# An antibody Fv against a siderophore-interacting protein

The target is a siderophore-interacting protein from the Pseudomonas syringae group, possibly a single domain of it.

Target sequence: TCGTWTWAVRDMFDSYLLIGDETAIPAIARRLEALPANRAALVVVEVANPQEQQVFFSAAQVDVIWIVRGEQNLLDVTRRLEMPEGKLYAWVATESALSRKLRRVLLDEFGLEEEFVKAAGYWKLDSTEE

Starting Fv, numbered sequentially along each chain: VH: QVQLVQSGAEVKKPGSSVKVSCKASGYDLGSRKLHWVRQAPGQGLEWIGYIFVMRDFIEYNQKFKDKATITADESTNTAYMELSSLRSEDTAVYYCARFRPREQYWGQGTLVTVSS VL: DIQMTQSPSTLSASVGDRVTITCSASSSRNFVHWYQQKPGKAPKLLIYTTSGLYSGVPARFSGSGSGTEFTLTISSLQPDDFATYYCHQYSHEPPTFGQGTKVEVK

All structures and outcomes here are computed predictions, not laboratory measurements.

## The heavy- and light-chain loops

Heavy-chain Phe57Ile/Arg100Tyr with light-chain His92Leu comes out ahead of the starting design in the prediction and becomes the baseline. Tyr100 lies against target Glu82, whereas the arginine only grazed Glu85. Ile57 keeps the contact with target Arg80 but gives up Arg79, and Leu92 stays against target Gln72 without the histidine's hydrogen bond. Light-chain Glu93 also gains a salt bridge to target Arg80. Closer packing may outweigh the lost bond, but no single replacement can be credited.

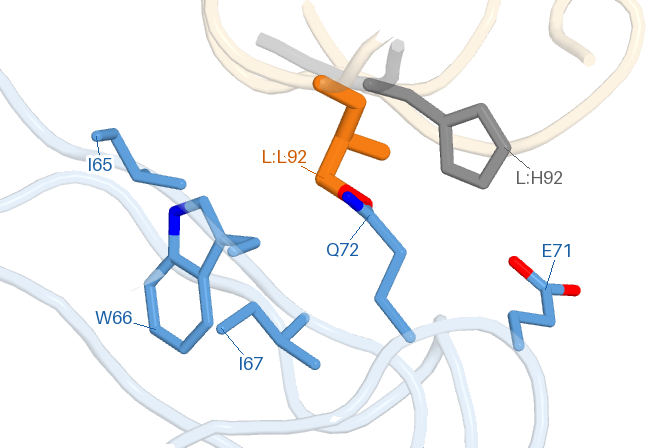
Light-chain His92Leu near target Glu71 and Gln72, with the old side chain gray, the new one orange and target residues blue. Each close-up shows one of several predicted models, with close polar atoms joined by dashes; the description keeps to bonds found in a majority of the models.

Heavy-chain Tyr50Pro with light-chain Ser28Arg is a far poorer predicted binder. Ser28 fitted against target Pro50 and made a backbone hydrogen bond to Gln53; the much longer arginine only skims them. Pro50 of the heavy chain loses the tyrosine's faint contact with target Arg80 and, lacking an amide hydrogen, may disturb its own strand.

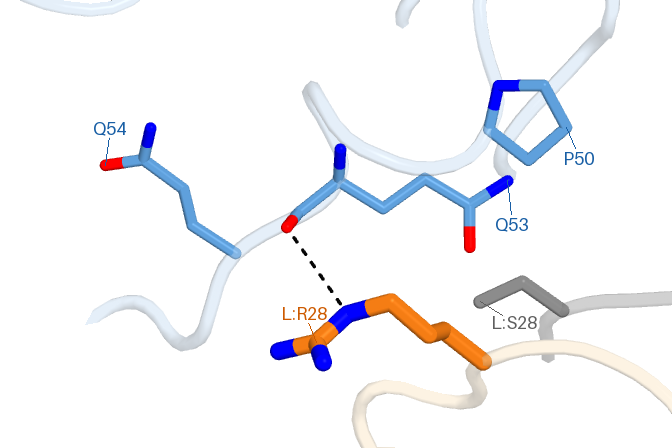
Light-chain Ser28Arg beside target Pro50, Gln53 and Gln54.

Heavy-chain Arg32His with light-chain Leu92Ile falls behind the baseline in the prediction. Arg32 formed a salt bridge with target Glu85 and a hydrogen bond to the Met83 backbone. Histidine, shorter and mostly uncharged, bonds to Glu82 instead. Since Ile92 still meets target Gln72, the loss of the arginine seems the likelier cause.

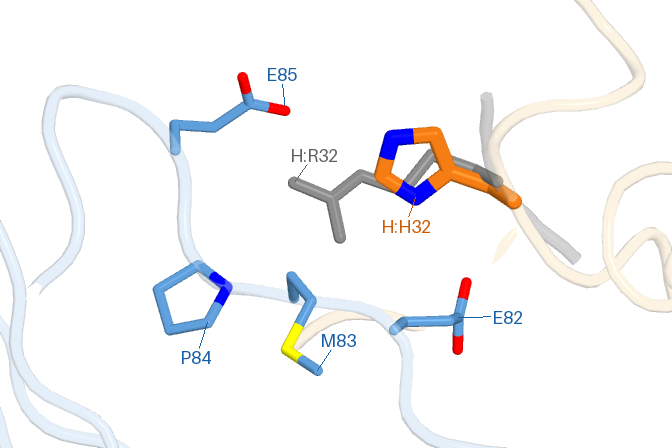
Heavy-chain Arg32His near target Glu82, Met83 and Glu85.

## Heavy-chain position 52 and the surrounding contacts

Heavy-chain Phe52Ala with light-chain Asn30Ile is predicted to destabilize the complex greatly. In the baseline, Phe52 rests against target Glu82 and Asn30 against target Trp66. The mutant cannot be placed reliably, so its contacts are unknown. Alanine may leave a gap, and branched isoleucine may fit poorly where asparagine sat.

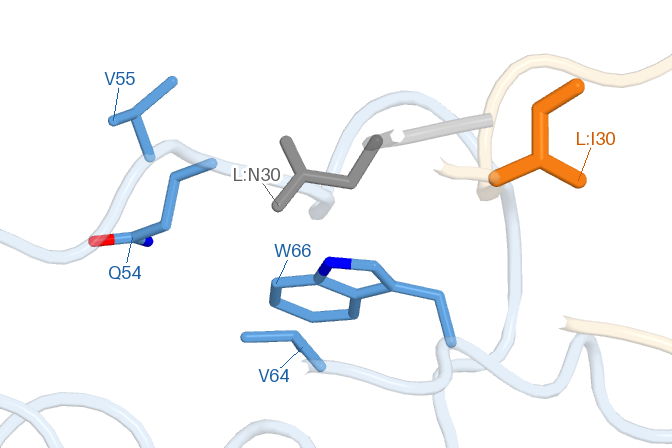
Light-chain Asn30Ile, laid onto the baseline pose, near target Val64 and Trp66.

The prediction puts heavy-chain Phe52Arg/Glu103Tyr with light-chain Thr49Lys far behind, again without a dependable binding geometry. Removing Glu103 could relieve repulsion from target Glu85. However, the mutant also gives up the Phe52 ring and the hydrogen bond from Thr49 to target Asp63, and may bring a positive charge close to target Arg80.

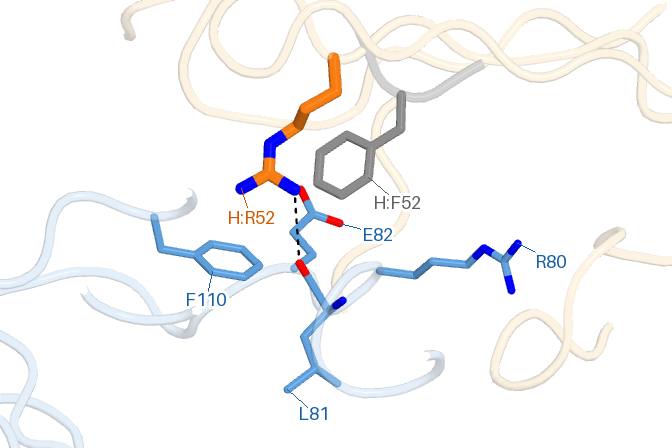
Heavy-chain Phe52Arg with target Arg80, Leu81 and Glu82.

Combining heavy-chain Tyr50Gln/Tyr100Ile with light-chain Thr49Ser gives a poorer predicted binder. Tyr100 covered target Glu82, Thr49 bonded to target Asp63, and Tyr50 brushed target Arg80. None of the smaller replacements holds a lasting contact, and a new salt bridge from heavy-chain Arg98 to target Glu85 apparently does not compensate.

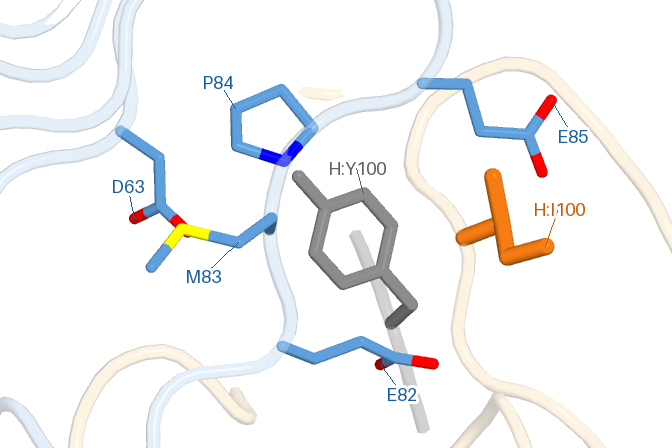
Heavy-chain Tyr100Ile near target Asp63, Glu82 and Glu85.

Heavy-chain Ser31Gly/Phe52Leu is predicted to stabilize the complex and is carried forward as the baseline. Leu52 leans on target Arg80 where phenylalanine met Glu82, and Gly31 comes just within reach of target Leu81 and Glu82, which serine did not. Heavy-chain Lys33 now also lies along target Arg80, heavy-chain Arg98 pairs with target Glu82, and light-chain Asn30 reaches target Gln53. The smaller residues may let this target loop settle closer. The gain comes despite heavy-chain Arg55 losing some contact with target Glu109 and light-chain Glu93 losing its salt bridge.

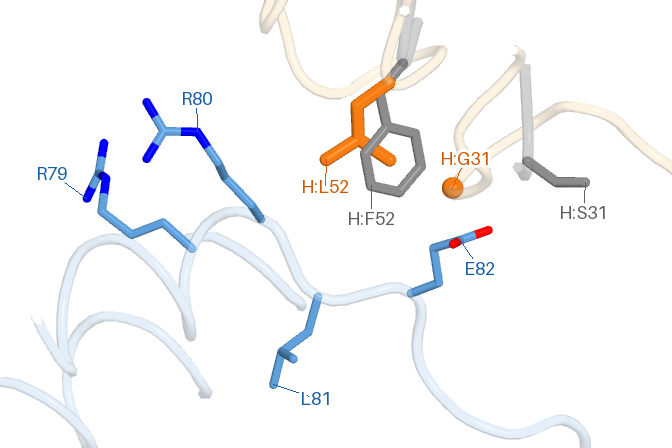
Heavy-chain Phe52Leu and Ser31Gly beside target Arg79 to Glu82.

## Around target Arg80 and Glu82

Heavy-chain Lys33Tyr with light-chain Glu93Tyr comes out behind in the prediction. Tyr33 preserves the lysine's hydrogen bonds to target Arg80 and Glu82, but no longer lies along Arg80 and carries no charge to complement Glu82. Nearby, heavy-chain Arg32 loses its bond to target Met83. Glu93 had only a marginal contact with target Arg80, and Tyr93 has none.

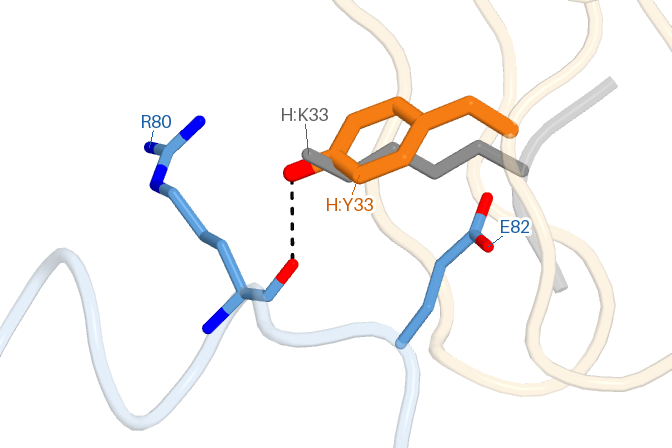
Heavy-chain Lys33Tyr between target Arg80 and Glu82.

A poorer predicted binder also results from heavy-chain Glu59Gly with light-chain Ser91Phe. Glycine removes the salt bridge to target Arg80. Phe91 reaches target Ile65, but the backbone hydrogen bond from position 91 to target Gln72 disappears, as does the pairing of heavy-chain Arg98 with target Glu82. The new hydrophobic contact seems too little to repay these polar losses.

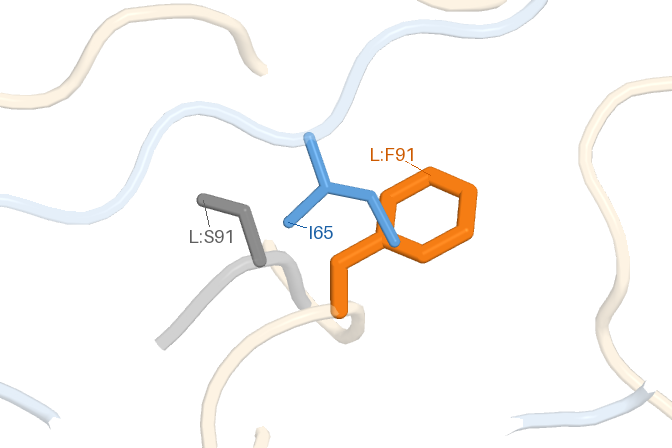
Light-chain Ser91Phe against target Ile65.

Heavy-chain Leu34Met with light-chain Gly52Lys is predicted to destabilize the complex. Neither position touches the target steadily before or after, so direct contacts do not explain the result. Other interactions shift, including loss of the salt bridge between heavy-chain Arg55 and target Glu109, which suggests an indirect effect on loop shape.

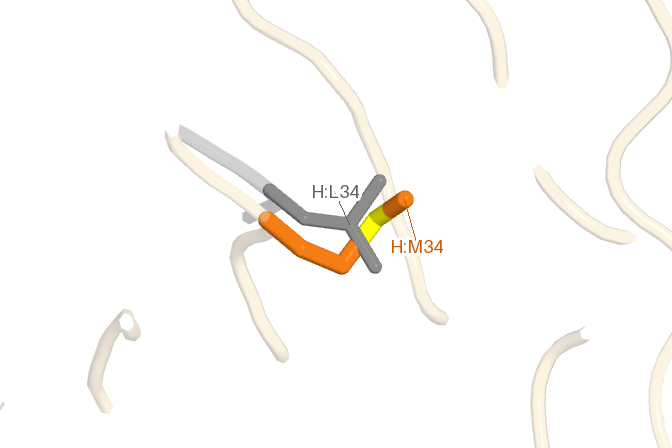
Heavy-chain Leu34Met, with no target residue close enough to be drawn.

Heavy-chain Gly31Leu/Leu52Phe lands far behind in the prediction. The restored phenylalanine meets target Leu81 and Glu82 instead of Arg80, Leu31 loses the glycine's light touch on the target, and heavy-chain Arg98 parts from target Glu82. Although new contacts form elsewhere, the result supports the inference that this pair of positions suits less bulk.

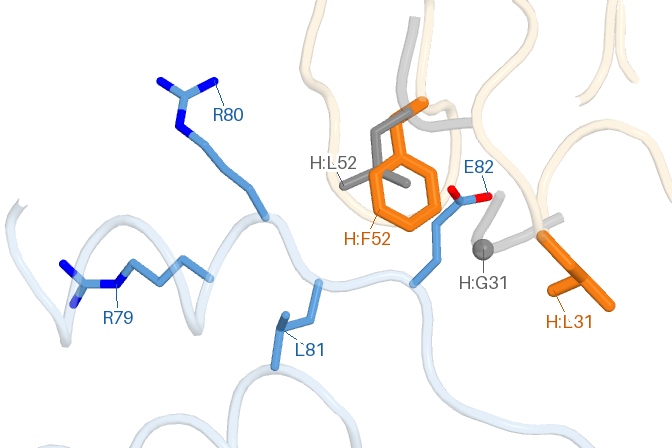
Heavy-chain Leu52Phe and Gly31Leu beside target Arg79 to Glu82.

With heavy-chain Lys33Glu/Leu52Tyr, the Fv is a much poorer predicted binder. No trustworthy arrangement of the complex emerges. Glutamate would put a negative charge where lysine lay against target Glu82, and tyrosine would return a ring to the spot where leucine met target Arg80. Either could be responsible.

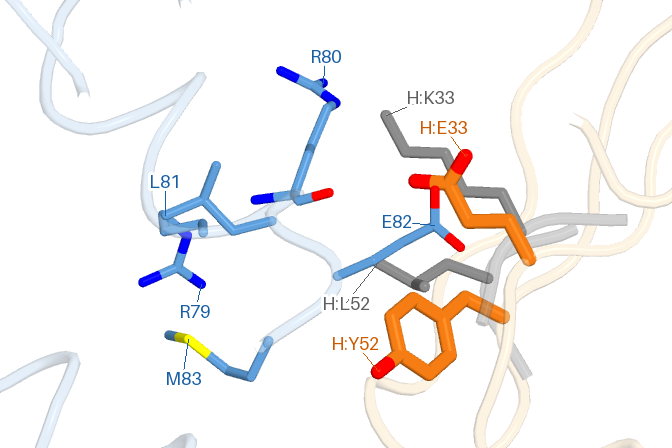
Heavy-chain Lys33Glu and Leu52Tyr, laid onto the baseline pose, near target Arg80 and Glu82.

## The target strand and the acidic loop

Heavy-chain Lys33Tyr/Arg102Asn with light-chain Asn30Gln is predicted to destabilize the complex severely. Arg102 ran along target Gln61 and formed a salt bridge with Asp63; the short, neutral asparagine does neither. Tyr33 retains the lysine's contacts, though heavy-chain Arg32 again loses its bond to target Met83. Gln30 gains a hydrogen bond to target Gln53 but leaves Trp66.

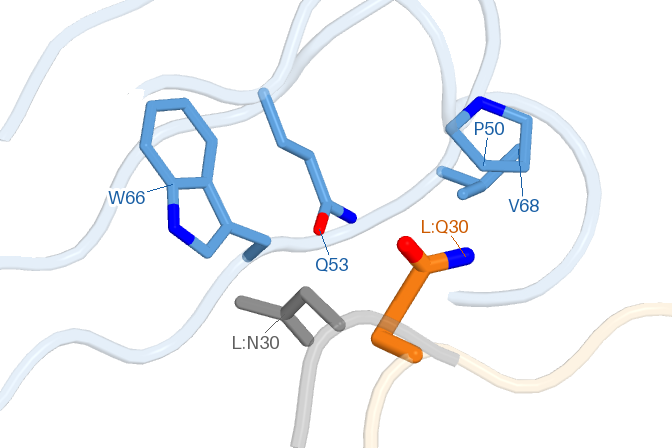
Light-chain Asn30Gln near target Gln53 and Trp66.

Heavy-chain Leu29Phe with light-chain Asn30Gln/Glu93Tyr comes out about level in the prediction, and the baseline is kept. Position 29 stays clear of the target, Gln30 maintains the contacts with target Gln53 and Trp66, and Tyr93 gives up only a fleeting one. Both light-chain replacements thus appear tolerable, which points toward the heavy-chain changes in the earlier mutants that contained them.

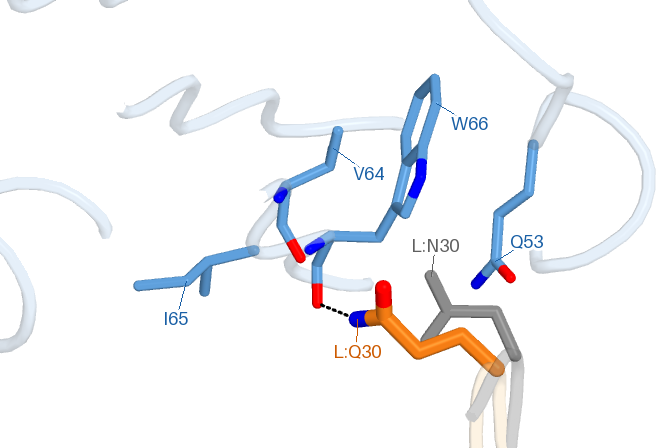
Light-chain Asn30Gln with target Gln53, Val64 and Trp66.

Heavy-chain Glu59Leu/Arg102Ser is a poorer predicted binder than the baseline. Leucine cannot pair with target Arg80, and serine scarcely reaches target Gln61 and Asp63. Light-chain Glu93 takes up a salt bridge to target Arg80, but light-chain contacts with target Pro50 and Trp66 lapse. The lost charge pairs are a plausible cause, though their shares cannot be separated.

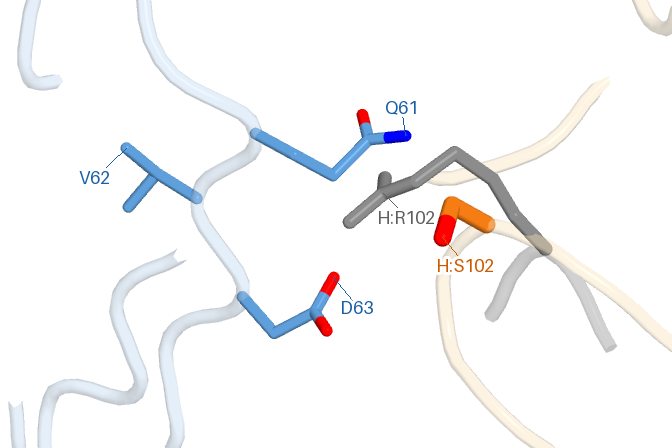
Heavy-chain Arg102Ser beside target Gln61, Val62 and Asp63.

The prediction places heavy-chain Arg32Glu/Phe99Tyr far behind. The mutant has no reliably modelled position on the target. Phe99 had only grazed target Glu82, whereas Arg32 engaged Glu82, Met83 and Glu85. Reversing its charge amid those glutamates probably turns attraction into repulsion.

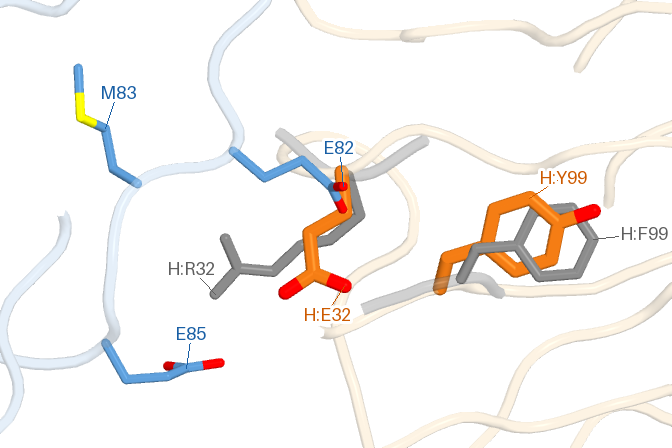
Heavy-chain Arg32Glu and Phe99Tyr, laid onto the baseline pose, near target Glu82, Met83 and Glu85.

## The interface as a whole

The best design carries heavy-chain Ser31Gly/Phe52Leu/Phe57Ile/Arg100Tyr and light-chain His92Leu. It is a far better predicted binder than the starting Fv, although its modelled interface is only moderately confident.

Final sequence: VH: QVQLVQSGAEVKKPGSSVKVSCKASGYDLGGRKLHWVRQAPGQGLEWIGYILVMRDIIEYNQKFKDKATITADESTNTAYMELSSLRSEDTAVYYCARFYPREQYWGQGTLVTVSS VL: DIQMTQSPSTLSASVGDRVTITCSASSSRNFVHWYQQKPGKAPKLLIYTTSGLYSGVPARFSGSGSGTEFTLTISSLQPDDFATYYCHQYSLEPPTFGQGTKVEVK

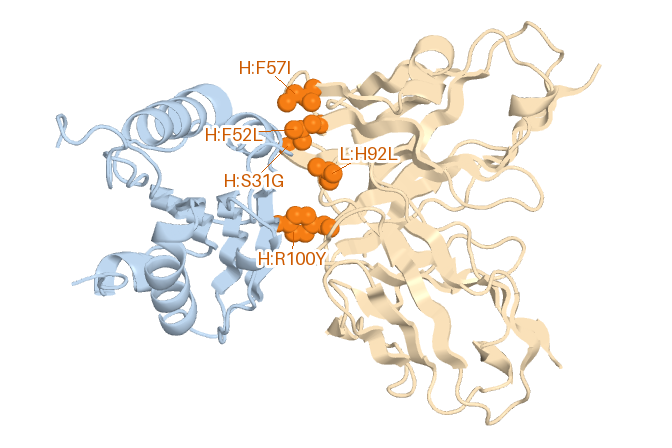
The final complex, with the target pale blue, the Fv pale orange and side chains that differ from the start as orange spheres.

The predictions favor charge matching across the heavy chain. Long, positive side chains suit this surface: Arg32, Lys33 and Arg98 face the target's Glu82–Glu85 loop, Arg102 pairs with target Asp63, and Arg55 with target Glu109. Target Arg80 calls for an acidic partner at heavy-chain 59 and aliphatic neighbors at 52 and 57. Glycine at heavy-chain 31 accompanies Leu52 well, and Tyr100 covers target Glu82.

On the light chain, the favored pattern is serine at 28 and 91, an amide at 30 beside target Trp66, and leucine at 92 against target Gln72. Arg29 and Phe31, never varied, meet target Glu71 and Val64 respectively.

Because replacements were always combined, these preferences remain inferences. The predictions argue against acidic residues at heavy-chain 32 or 33, against giving up the charges at 59 and 102, and against bulk at both 31 and 52.